Designing a minibinder against an HTH MarR-type domain

How does a helical binder cover a surface where arginines sit among acids, glutamines and exposed phenylalanines? Charges need partners, amides need hydrogen bonds, and rings need nonpolar cover. This is the problem posed by a mostly helical site on an HTH marR-type domain-containing protein from Halomonadaceae.

Target: MKRQILDTLGELSFVSRGRLQEMARREGMTLQPFQQRVLSFVGRFPDQKQQQLMQQFGRDKGQVARAFKALEQQGLIRRCGRSTPKRIVQAEMTPEGEAYFQRLEQVRLTLAEAALEGFSEQEAHQLEAFLRRIIHNVGRTEETPSGQEPRE

Starting binder, 71 residues: MNINERIRYAYRYLEAKIMYGILKEKVKIVDELIEKIEDSEIKEELEKIEQELDKELDEAADLIDYYSFFI

Here is the predicted structure of the unmutated complex.
């Protein structure tokens, strides 16, 4: 049972990401999935946390830098501080980037509502609490380095 | 998950890891060419190719993450 729960969570994560990408495509949103993830990261985290958390993307630095460059070239973010083309220090969203992010957040809300259809408020609260406990327990057993990047 | 499904997932994991390695080498070579090429039109086309490789690299990384969870 315990292994099956973790397997199910992994499947949920994978299926949900695929569905989100399909829904975004149907809304005419054209960013590549990783570029969308980088844009969301810029929108969610203040300057100092961006630098500290950048390595948690689970991708090599070149790929991350190219995603930032692509977003900048499309006018969705702008570099600030002492950033260079090869080294991202800080980024912030432009008004166009914020609009894109808000559209993506609406797609995510639509997916969440569909995924939880038929759940009572009590069931949703209990599920969230259980998931938070699992995340906490996993964090205590996690070895250094983090498990966010692909294995090997 | 039964044993046959786990074996299939291990094979898919292996395939994804191999593809990721190939794509990473392709990106490395494209990066080296971009550094050496002076023609701006050629550079721009190489950068587009690199973005497509990055998409494939991200897809392979997602598969690695998914299948590694089961093995």
């Amino acid at each position: 049972m315990k292994r099956q729960i973790l397997d199910t969570l992994g499947e949920l994560s994978f299926v949900s990401r695929g569905r989100l990408q399909e829904m975004a495509r149907r809304e005419g949103m054209t960013l590549q999935p990783f570029q969308q993830r980088v844009l969301s990261f810029v929108g969610r985290f203040p300057d100092q946390k961006q630098q500290q958390l950048m390595q948690q993307f689970g991708r090599d630095k070149g790929q991350v830098a190219r995603a930032f460059k692509a977003l900048e070239q499309q006018g969705l973010i702008r570099r600030c501080g002492r950033s260079t083309p090869k080294r991202i220090v800080q980024a912030e969203m432009t008004p166009e980037g914020e609009a894109y992010f808000q559209r993506l957040e609406q797609v995510r809300l639509t997916l969440a509502e569909a995924a939880l259809e038929g759940f009572s408020e009590q069931e949703a609260h209990q599920l969230e609490a259980f998931l938070r406990r699992i995340i906490h327990n996993v964090g205590r057993t996690e070895e250094t380095p983090s498990g966010q990047e692909p294995r090997e | 998950m039964n044993i046959n499904e786990r074996i299939r997932y291990a094979y898919r994991y292996l395939e994804a890891k191999i593809m990721y390695g190939i794509l990473k080498e392709k990106v490395k070579i494209v990066d080296e060419l971009i550094e050496k090429i002076e023609d701006s039109e050629i550079k721009e086309e190489l950068e587009k190719i690199e973005q497509e490789l990055d998409k494939e690299l991200d897809e392979a990384a997602d598969l690695i993450d998914y299948y590694s969870f089961f093995i």

All structures and binding effects here are computed predictions, not measurements. Each mutant is built on the best design so far, the reference. Swaps are always in the binder, and target residues are marked as such.

1. Problem: Does I42L+K55Y+D58N+A61S push affinity up or down? Solution: Far up, in the prediction. On binder helix 2, Tyr55 keeps lysine's contact with target Gln32 and adds target Pro33, a natural partner for a ring. Asn58 gives up a salt bridge to target Arg59, but it and Ser61 now hydrogen-bond to target Gln63. Leu42 makes no lasting contact. Elsewhere, Tyr20 and Lys24 engage target Asp60, Leu57 replaces Asp54 against target Gln63, and Glu50 loses its bridge to target Arg66. All four swaps carry forward, with no way to divide the credit.

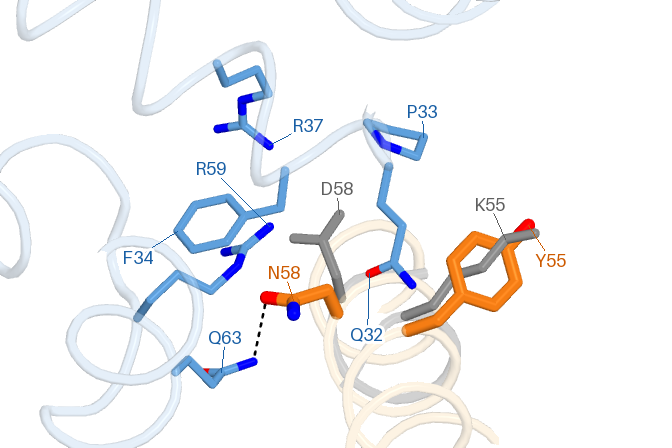
D58N and K55Y, old side chains gray and new ones orange, near target Gln32, Pro33 and Gln63 in blue. Throughout, dashed lines are the polar contacts of just the one model drawn; the text counts only contacts that most of the models share.

2. Problem: Does Y20F+Y55L+N58M+D65N favour or disfavour binding? Solution: It strongly disfavours predicted binding. No reliable pose emerges, so we can only infer a cause: the swaps remove the hydroxyl, amide and charge that met target Asp60, Gln63 and Arg59, respectively.

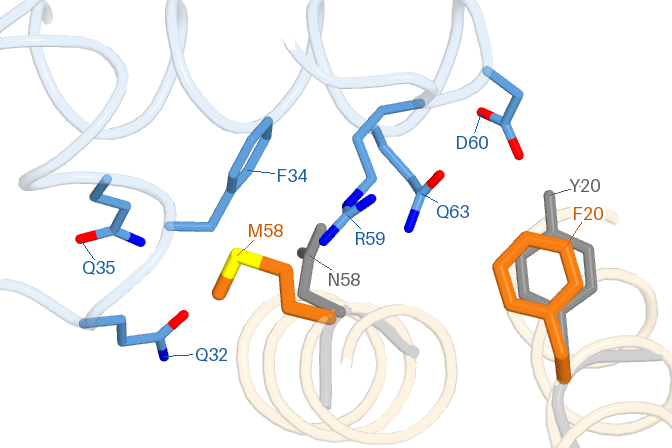
N58M and Y20F, laid onto the reference pose, near target Phe34, Asp60 and Gln63.

3. Problem: Following K24R+E47N+S61N+D62N, how does the binder compare with the reference? Solution: It is predicted to bind worse. Arg24 and Asn61 preserve the old contacts, and Asn47 loses only a marginal one. Asp62, however, trades salt bridges with target Arg17, Arg37 and Arg59 for hydrogen bonds to target Arg17 and Arg59, suggesting that this cluster prefers an acid.

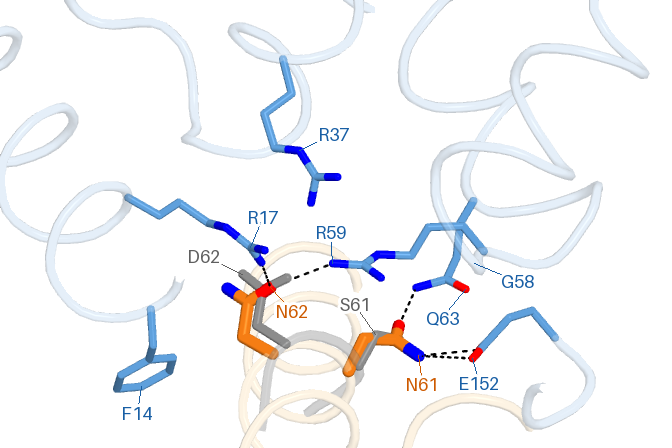
D62N and S61N near target Arg17, Arg37, Arg59 and Gln63.

4. Problem: Does the Y20H+E50D+Q51T+D54W mutant lose or gain affinity? Solution: It loses much predicted affinity and cannot be placed with confidence. Glu50 and Asp54 lie against target Arg66 in the reference, and tryptophan cannot replace the Asp54 salt bridge, which may contribute.

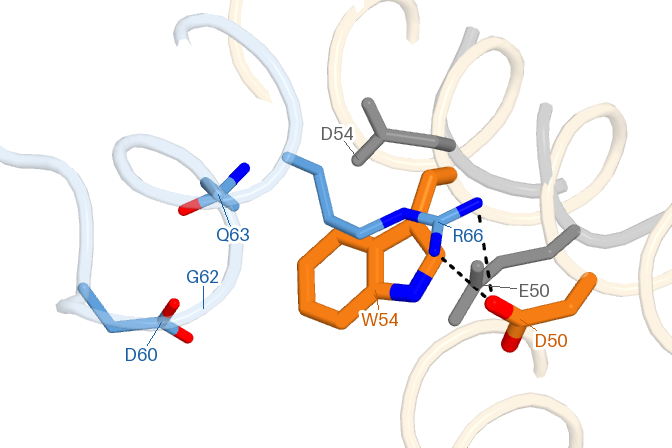
D54W and E50D near target Gln63 and Arg66.

5. Problem: In your opinion, does L57M+N58D+S61A+F70K move affinity up or down? Solution: Sharply down, as modelled, with no dependable pose. Leu57, Asn58 and Ser61 all meet target Gln63 in the reference, so changing them together plausibly dismantles that patch.

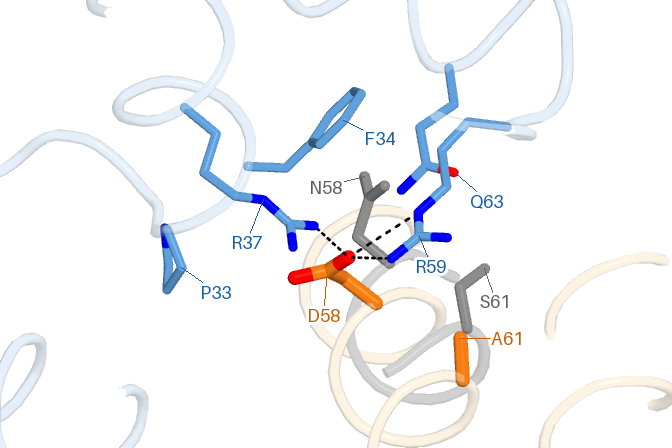
N58D and S61A near target Phe34, Arg59 and Gln63.

6. Problem: Comment on whether L14I+Y20K+L23A+F70K favours binding or disfavours it. Solution: Computed binding suffers greatly. Lys20 loses tyrosine's hydrogen bond to target Asp60, while Lys70 exchanges packing against target Asp7 for a salt bridge to target Glu11. Binder positions 14 and 23 stay off the interface. A new charge pair evidently guarantees nothing.

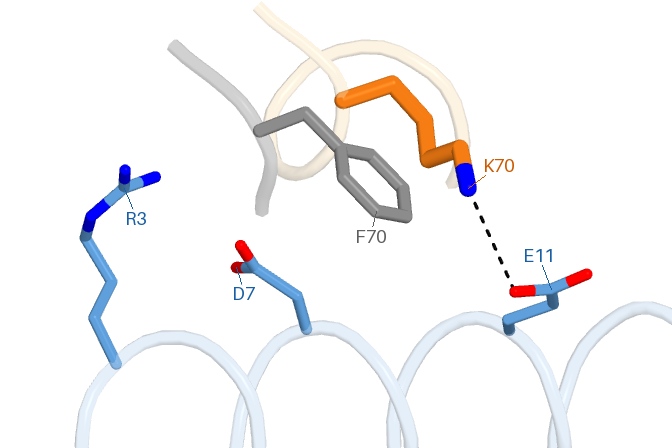
F70K near target Arg3, Asp7 and Glu11.

7. Problem: After V27Q+D54Y+Y55S+S61Y, how does binding compare? Solution: It is predicted to be far worse, and the pose is uncertain. The Asp54 charge facing target Arg66 and the ring on target Pro33 both disappear, and Tyr61 may crowd the space serine occupies.

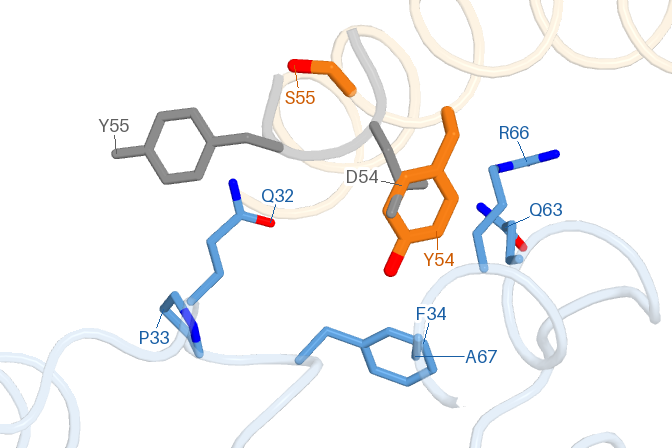
D54Y and Y55S near target Gln32, Pro33 and Arg66.

8. Problem: Can you tell whether Q51E+S61D+D62E+F69L loses or gains affinity? Solution: The predicted loss is large. Glu51 gains hydrogen bonds to target Gln32 and Gln35, Asp61 bridges to target Arg59, and Leu69 stays on target Gly10. But Glu62 leaves its arginines for target Phe14, positions 58 and 61 stop bonding to target Gln63, and Tyr20 releases target Asp60. Reach may matter as well as charge.

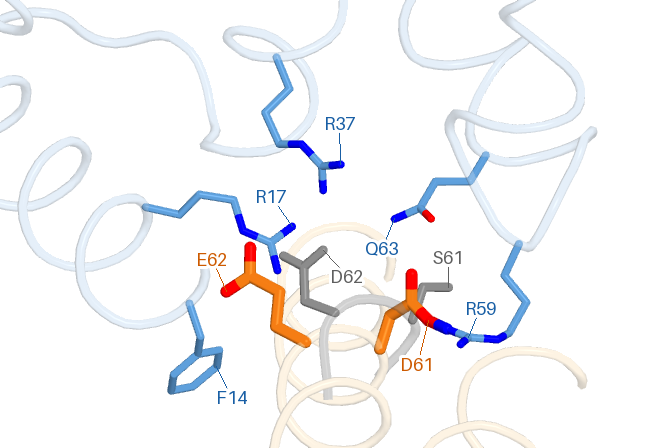
D62E and S61D near target Phe14, Arg59 and Gln63.

9. Problem: Which way does D54N+D62N+F70Y+I71M push affinity? Solution: Far down, by prediction, leaving no trustworthy pose. The amides keep roughly the shape of Asp54 and Asp62 but lack the charge that pairs with the target's arginines. That is a likely cost, though the terminal swaps may also count.

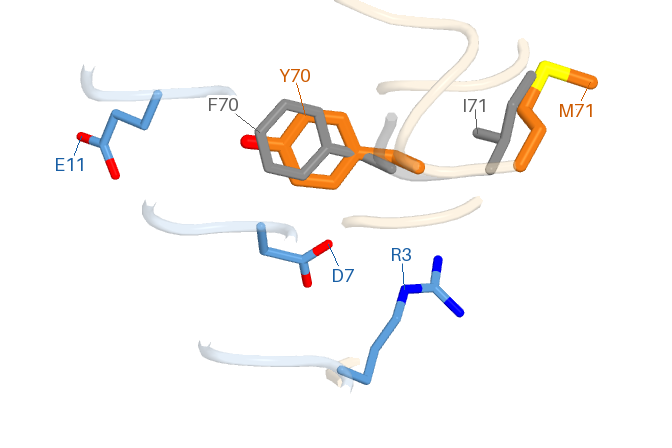
F70Y and I71M, laid onto the reference pose, near target Arg3, Asp7 and Glu11.

10. Problem: Does Y11I+D31E+Q51S+D65E favour or disfavour binding? Solution: It favours predicted binding. On helix 1, the longer Glu31 turns a glancing contact with target Arg66 into a salt bridge, while Ile11 remains off the interface. On helix 2, Ser51 hydrogen-bonds to target Gln32, which glutamine only brushes, and Glu65 moves its bridge from target Arg59 to target Arg17. Better-matched lengths may explain the gain. This mutant becomes the reference.

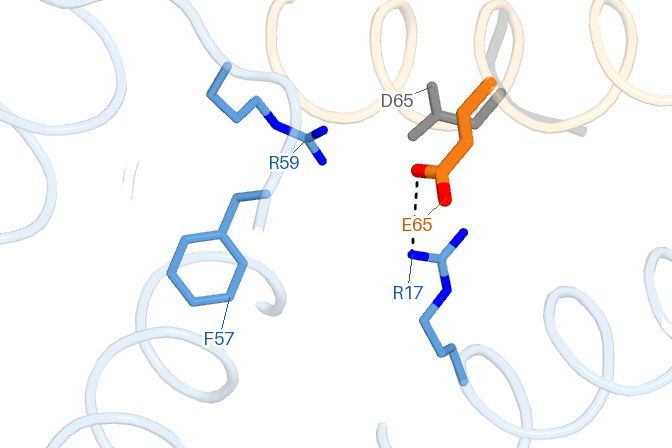
D65E near target Arg17, Phe57 and Arg59.

11. Problem: Following M1Y+L57E+S61W+D62Q, how does the binder compare with this reference? Solution: Far worse in modelled binding, with no settled pose. Gln62 lacks the charge for target Arg37 and Arg59, while Glu57 and bulky Trp61 probably disturb the fit around target Gln63.

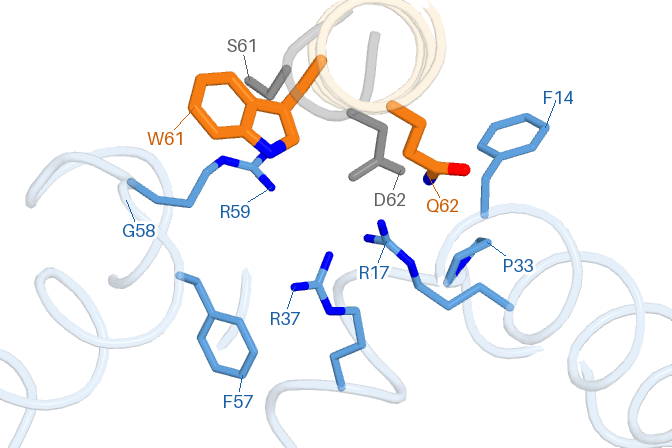
D62Q and S61W near target Arg17, Arg37 and Arg59.

12. Problem: Does D54W+D62Q+Y66L+F70I lose or gain affinity? Solution: It is expected to lose heavily, and its placement is unresolved. Acids serving target Arg66, Arg37 and Arg59 vanish along with the rings on target Phe14 and Asp7. Any of these losses could matter.

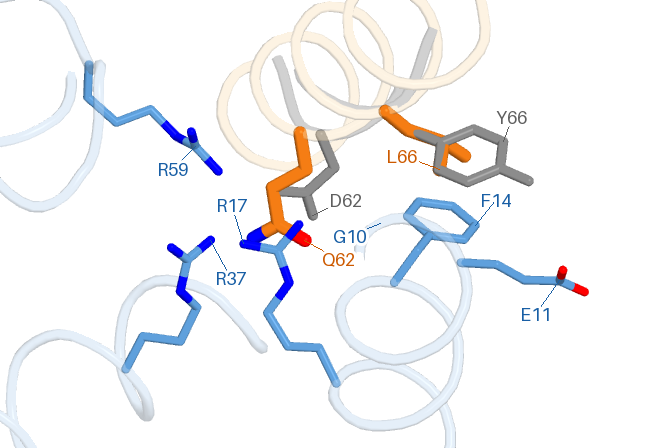
D62Q and Y66L, laid onto the reference pose, near target Phe14, Arg37 and Arg59.

13. Problem: Would you say S51D+D54L+N58K+E65K sends affinity up or down? Solution: Steeply down, in the computation, without a credible pose. Lysines replace partners of target Arg59 and Arg17, presumably inviting repulsion, and Leu54 cannot form a salt bridge to target Arg66.

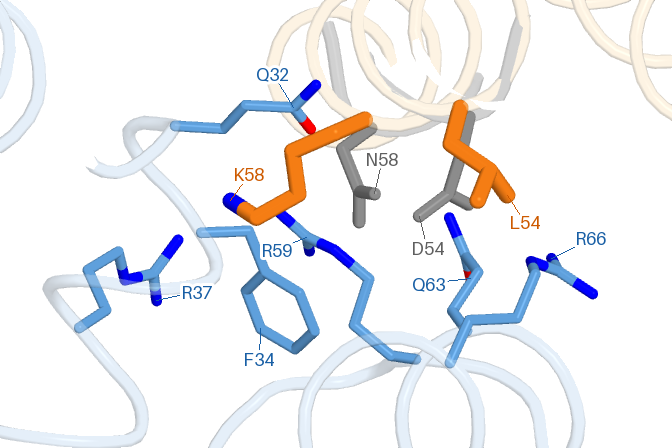
N58K and D54L, laid onto the reference pose, near target Arg59, Gln63 and Arg66.

14. Problem: Comment on whether I3K+V30I+N58D+F70K helps or hinders binding. Solution: It greatly hinders predicted binding. Asp58 bridges to target Arg59 but abandons target Phe34 and Gln63, perhaps because it lacks the amide's hydrogen-bond donor. Lys70 again leaves target Asp7 for target Glu11. Binder positions 3 and 30 make no steady contact, while Tyr20, Val27 and Leu57 lose interactions.

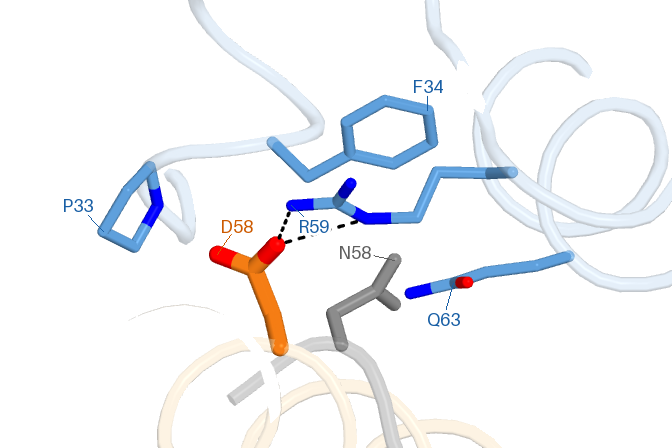
N58D near target Phe34, Arg59 and Gln63.

15. Problem: With I3L+E59L+F69V+F70L, how does binding compare with the reference? Solution: It is predicted to be worse. Val69 shifts from target Leu6 and Gly10 to target Asp7, which Leu70 now only grazes. Leu3 and Leu59 find no stable partner. Smaller side chains seem to cover this target helix less well than rings do.

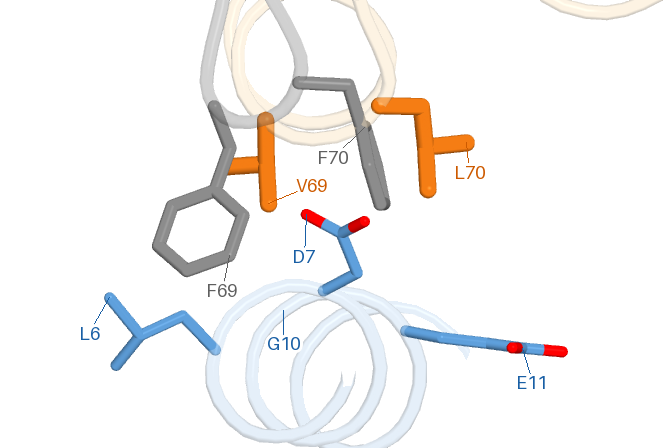
F69V and F70L near target Leu6, Asp7 and Gly10.

16. Problem: Is affinity lost or gained in R6Q+S51D+Y55F+L57H? Solution: Lost, according to the prediction. Gln6 removes a like-charge approach to target Arg3, Phe55 keeps tyrosine's packing, and His57 adds hydrogen bonds to target Gln63 and Arg66. Against that, Asp51 retains only the backbone bond with target Gln32, and Phe69 leaves target Leu6. These mixed contacts do not clearly explain the result.

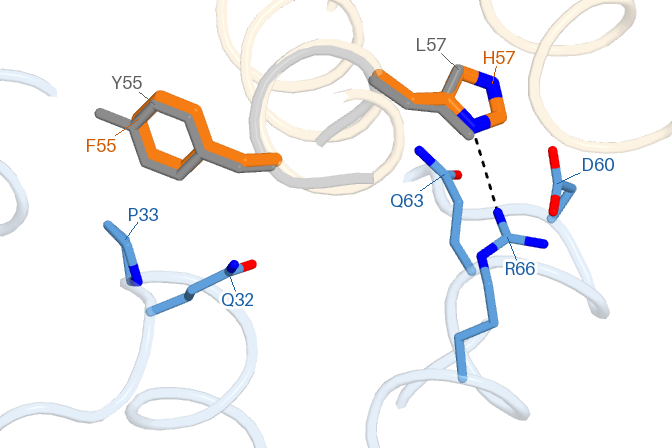
L57H and Y55F near target Gln32, Pro33, Gln63 and Arg66.

17. Problem: Does R6K+S51E+D54L+S61G raise or lower affinity? Solution: It lowers predicted affinity greatly, and no convincing pose appears. Leu54 forfeits the bridge to target Arg66, while Gly61 has no hydroxyl for target Gln63 and may loosen the binder's helix.

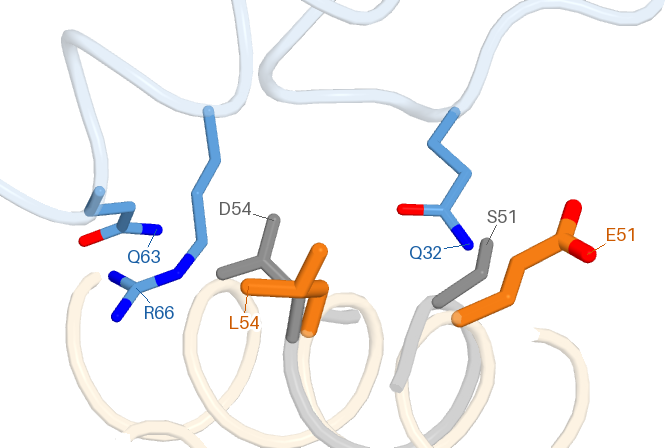
D54L and S51E near target Gln32, Gln63 and Arg66.

18. Problem: Is binding favoured or disfavoured by I3P+Y20E+E59D+F70L? Solution: Strongly disfavoured, as modelled. Glu20 loses the bond to target Asp60 and may repel it, and Leu70 merely skims target Asp7 and Glu11. Ser51 loses its bonds to target Gln32, and Tyr55 slips off target Pro33. Asp59 stays peripheral, while Pro3 could disturb helix 1.

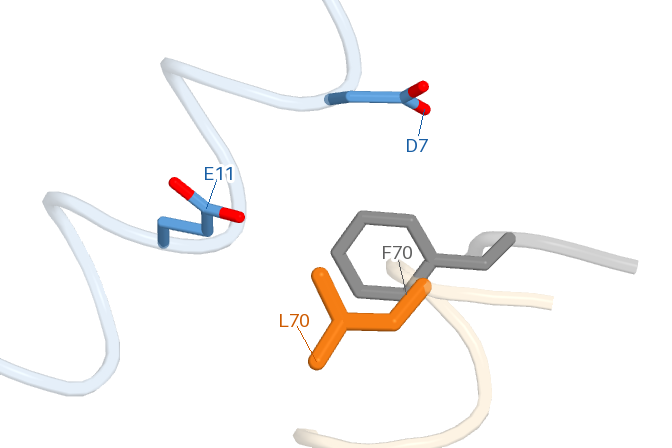
F70L near target Asp7 and Glu11.

19. Problem: Following E31D+E50D+Y66F+F70S, how does the binder compare? Solution: It is predicted to bind far worse. Asp31 keeps a bridge to target Arg66, Asp50 gains one, and Phe66 still covers target Phe14. Ser70 loses the packing against target Asp7, making it the likeliest cause, though not an isolated one.

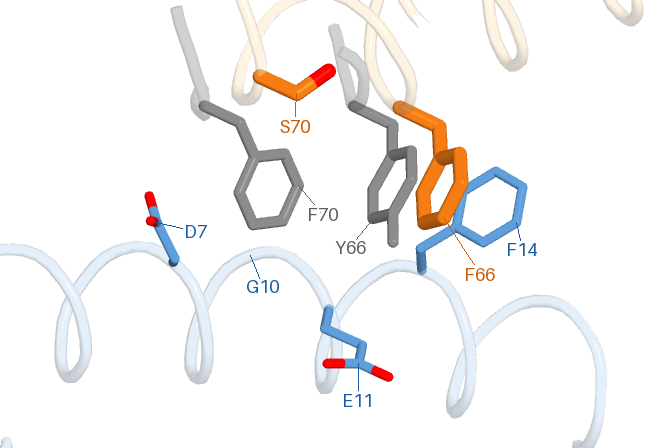
Y66F and F70S near target Asp7, Glu11 and Phe14.

The best design is mutant 10, which carries Y11I+D31E+I42L+Q51S+K55Y+D58N+A61S+D65E. It is predicted to bind far better than the start, with a confidently modelled interface.

Final binder: MNINERIRYAIRYLEAKIMYGILKEKVKIVEELIEKIEDSELKEELEKIESELDYELNEASDLIEYYSFFI

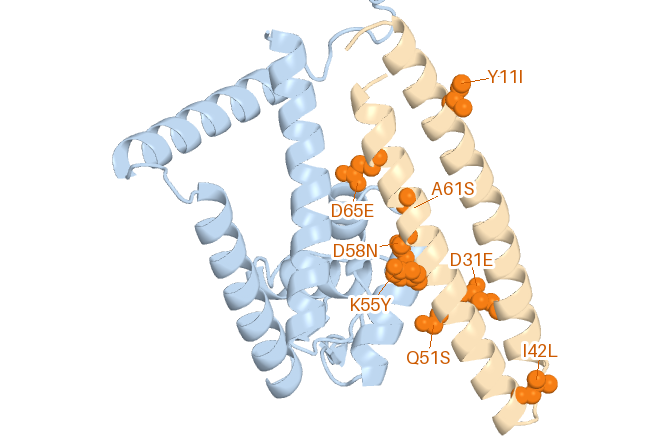
The final complex, target pale blue and binder pale orange, with side chains that differ from the start as orange spheres.

What, then, does this target want? Because swaps always come in groups, single-position lessons are inferences. The predictions favour acids of suitable length facing the arginines: Glu31 and Asp54 for target Arg66, Asp62 for target Arg37 and Arg59, and Glu65 for target Arg17. They favour compact, neutral hydrogen-bonding groups at the glutamines: Ser51 for target Gln32, and Asn58 and Ser61 for target Gln63, with Leu57 packed alongside. From helix 1, Tyr20 and Lys24 hold target Asp60.

Rings supply much of the cover: Tyr55 on target Pro33, Tyr66 with Leu63 on target Phe14, and Phe69 and Phe70 across target Leu6, Asp7 and Gly10. The predictions argue against neutralising binder Asp54 or Asp62, replacing Tyr20 or Ser61, charging position 58, or giving up the terminal phenylalanines, even in exchange for a salt bridge.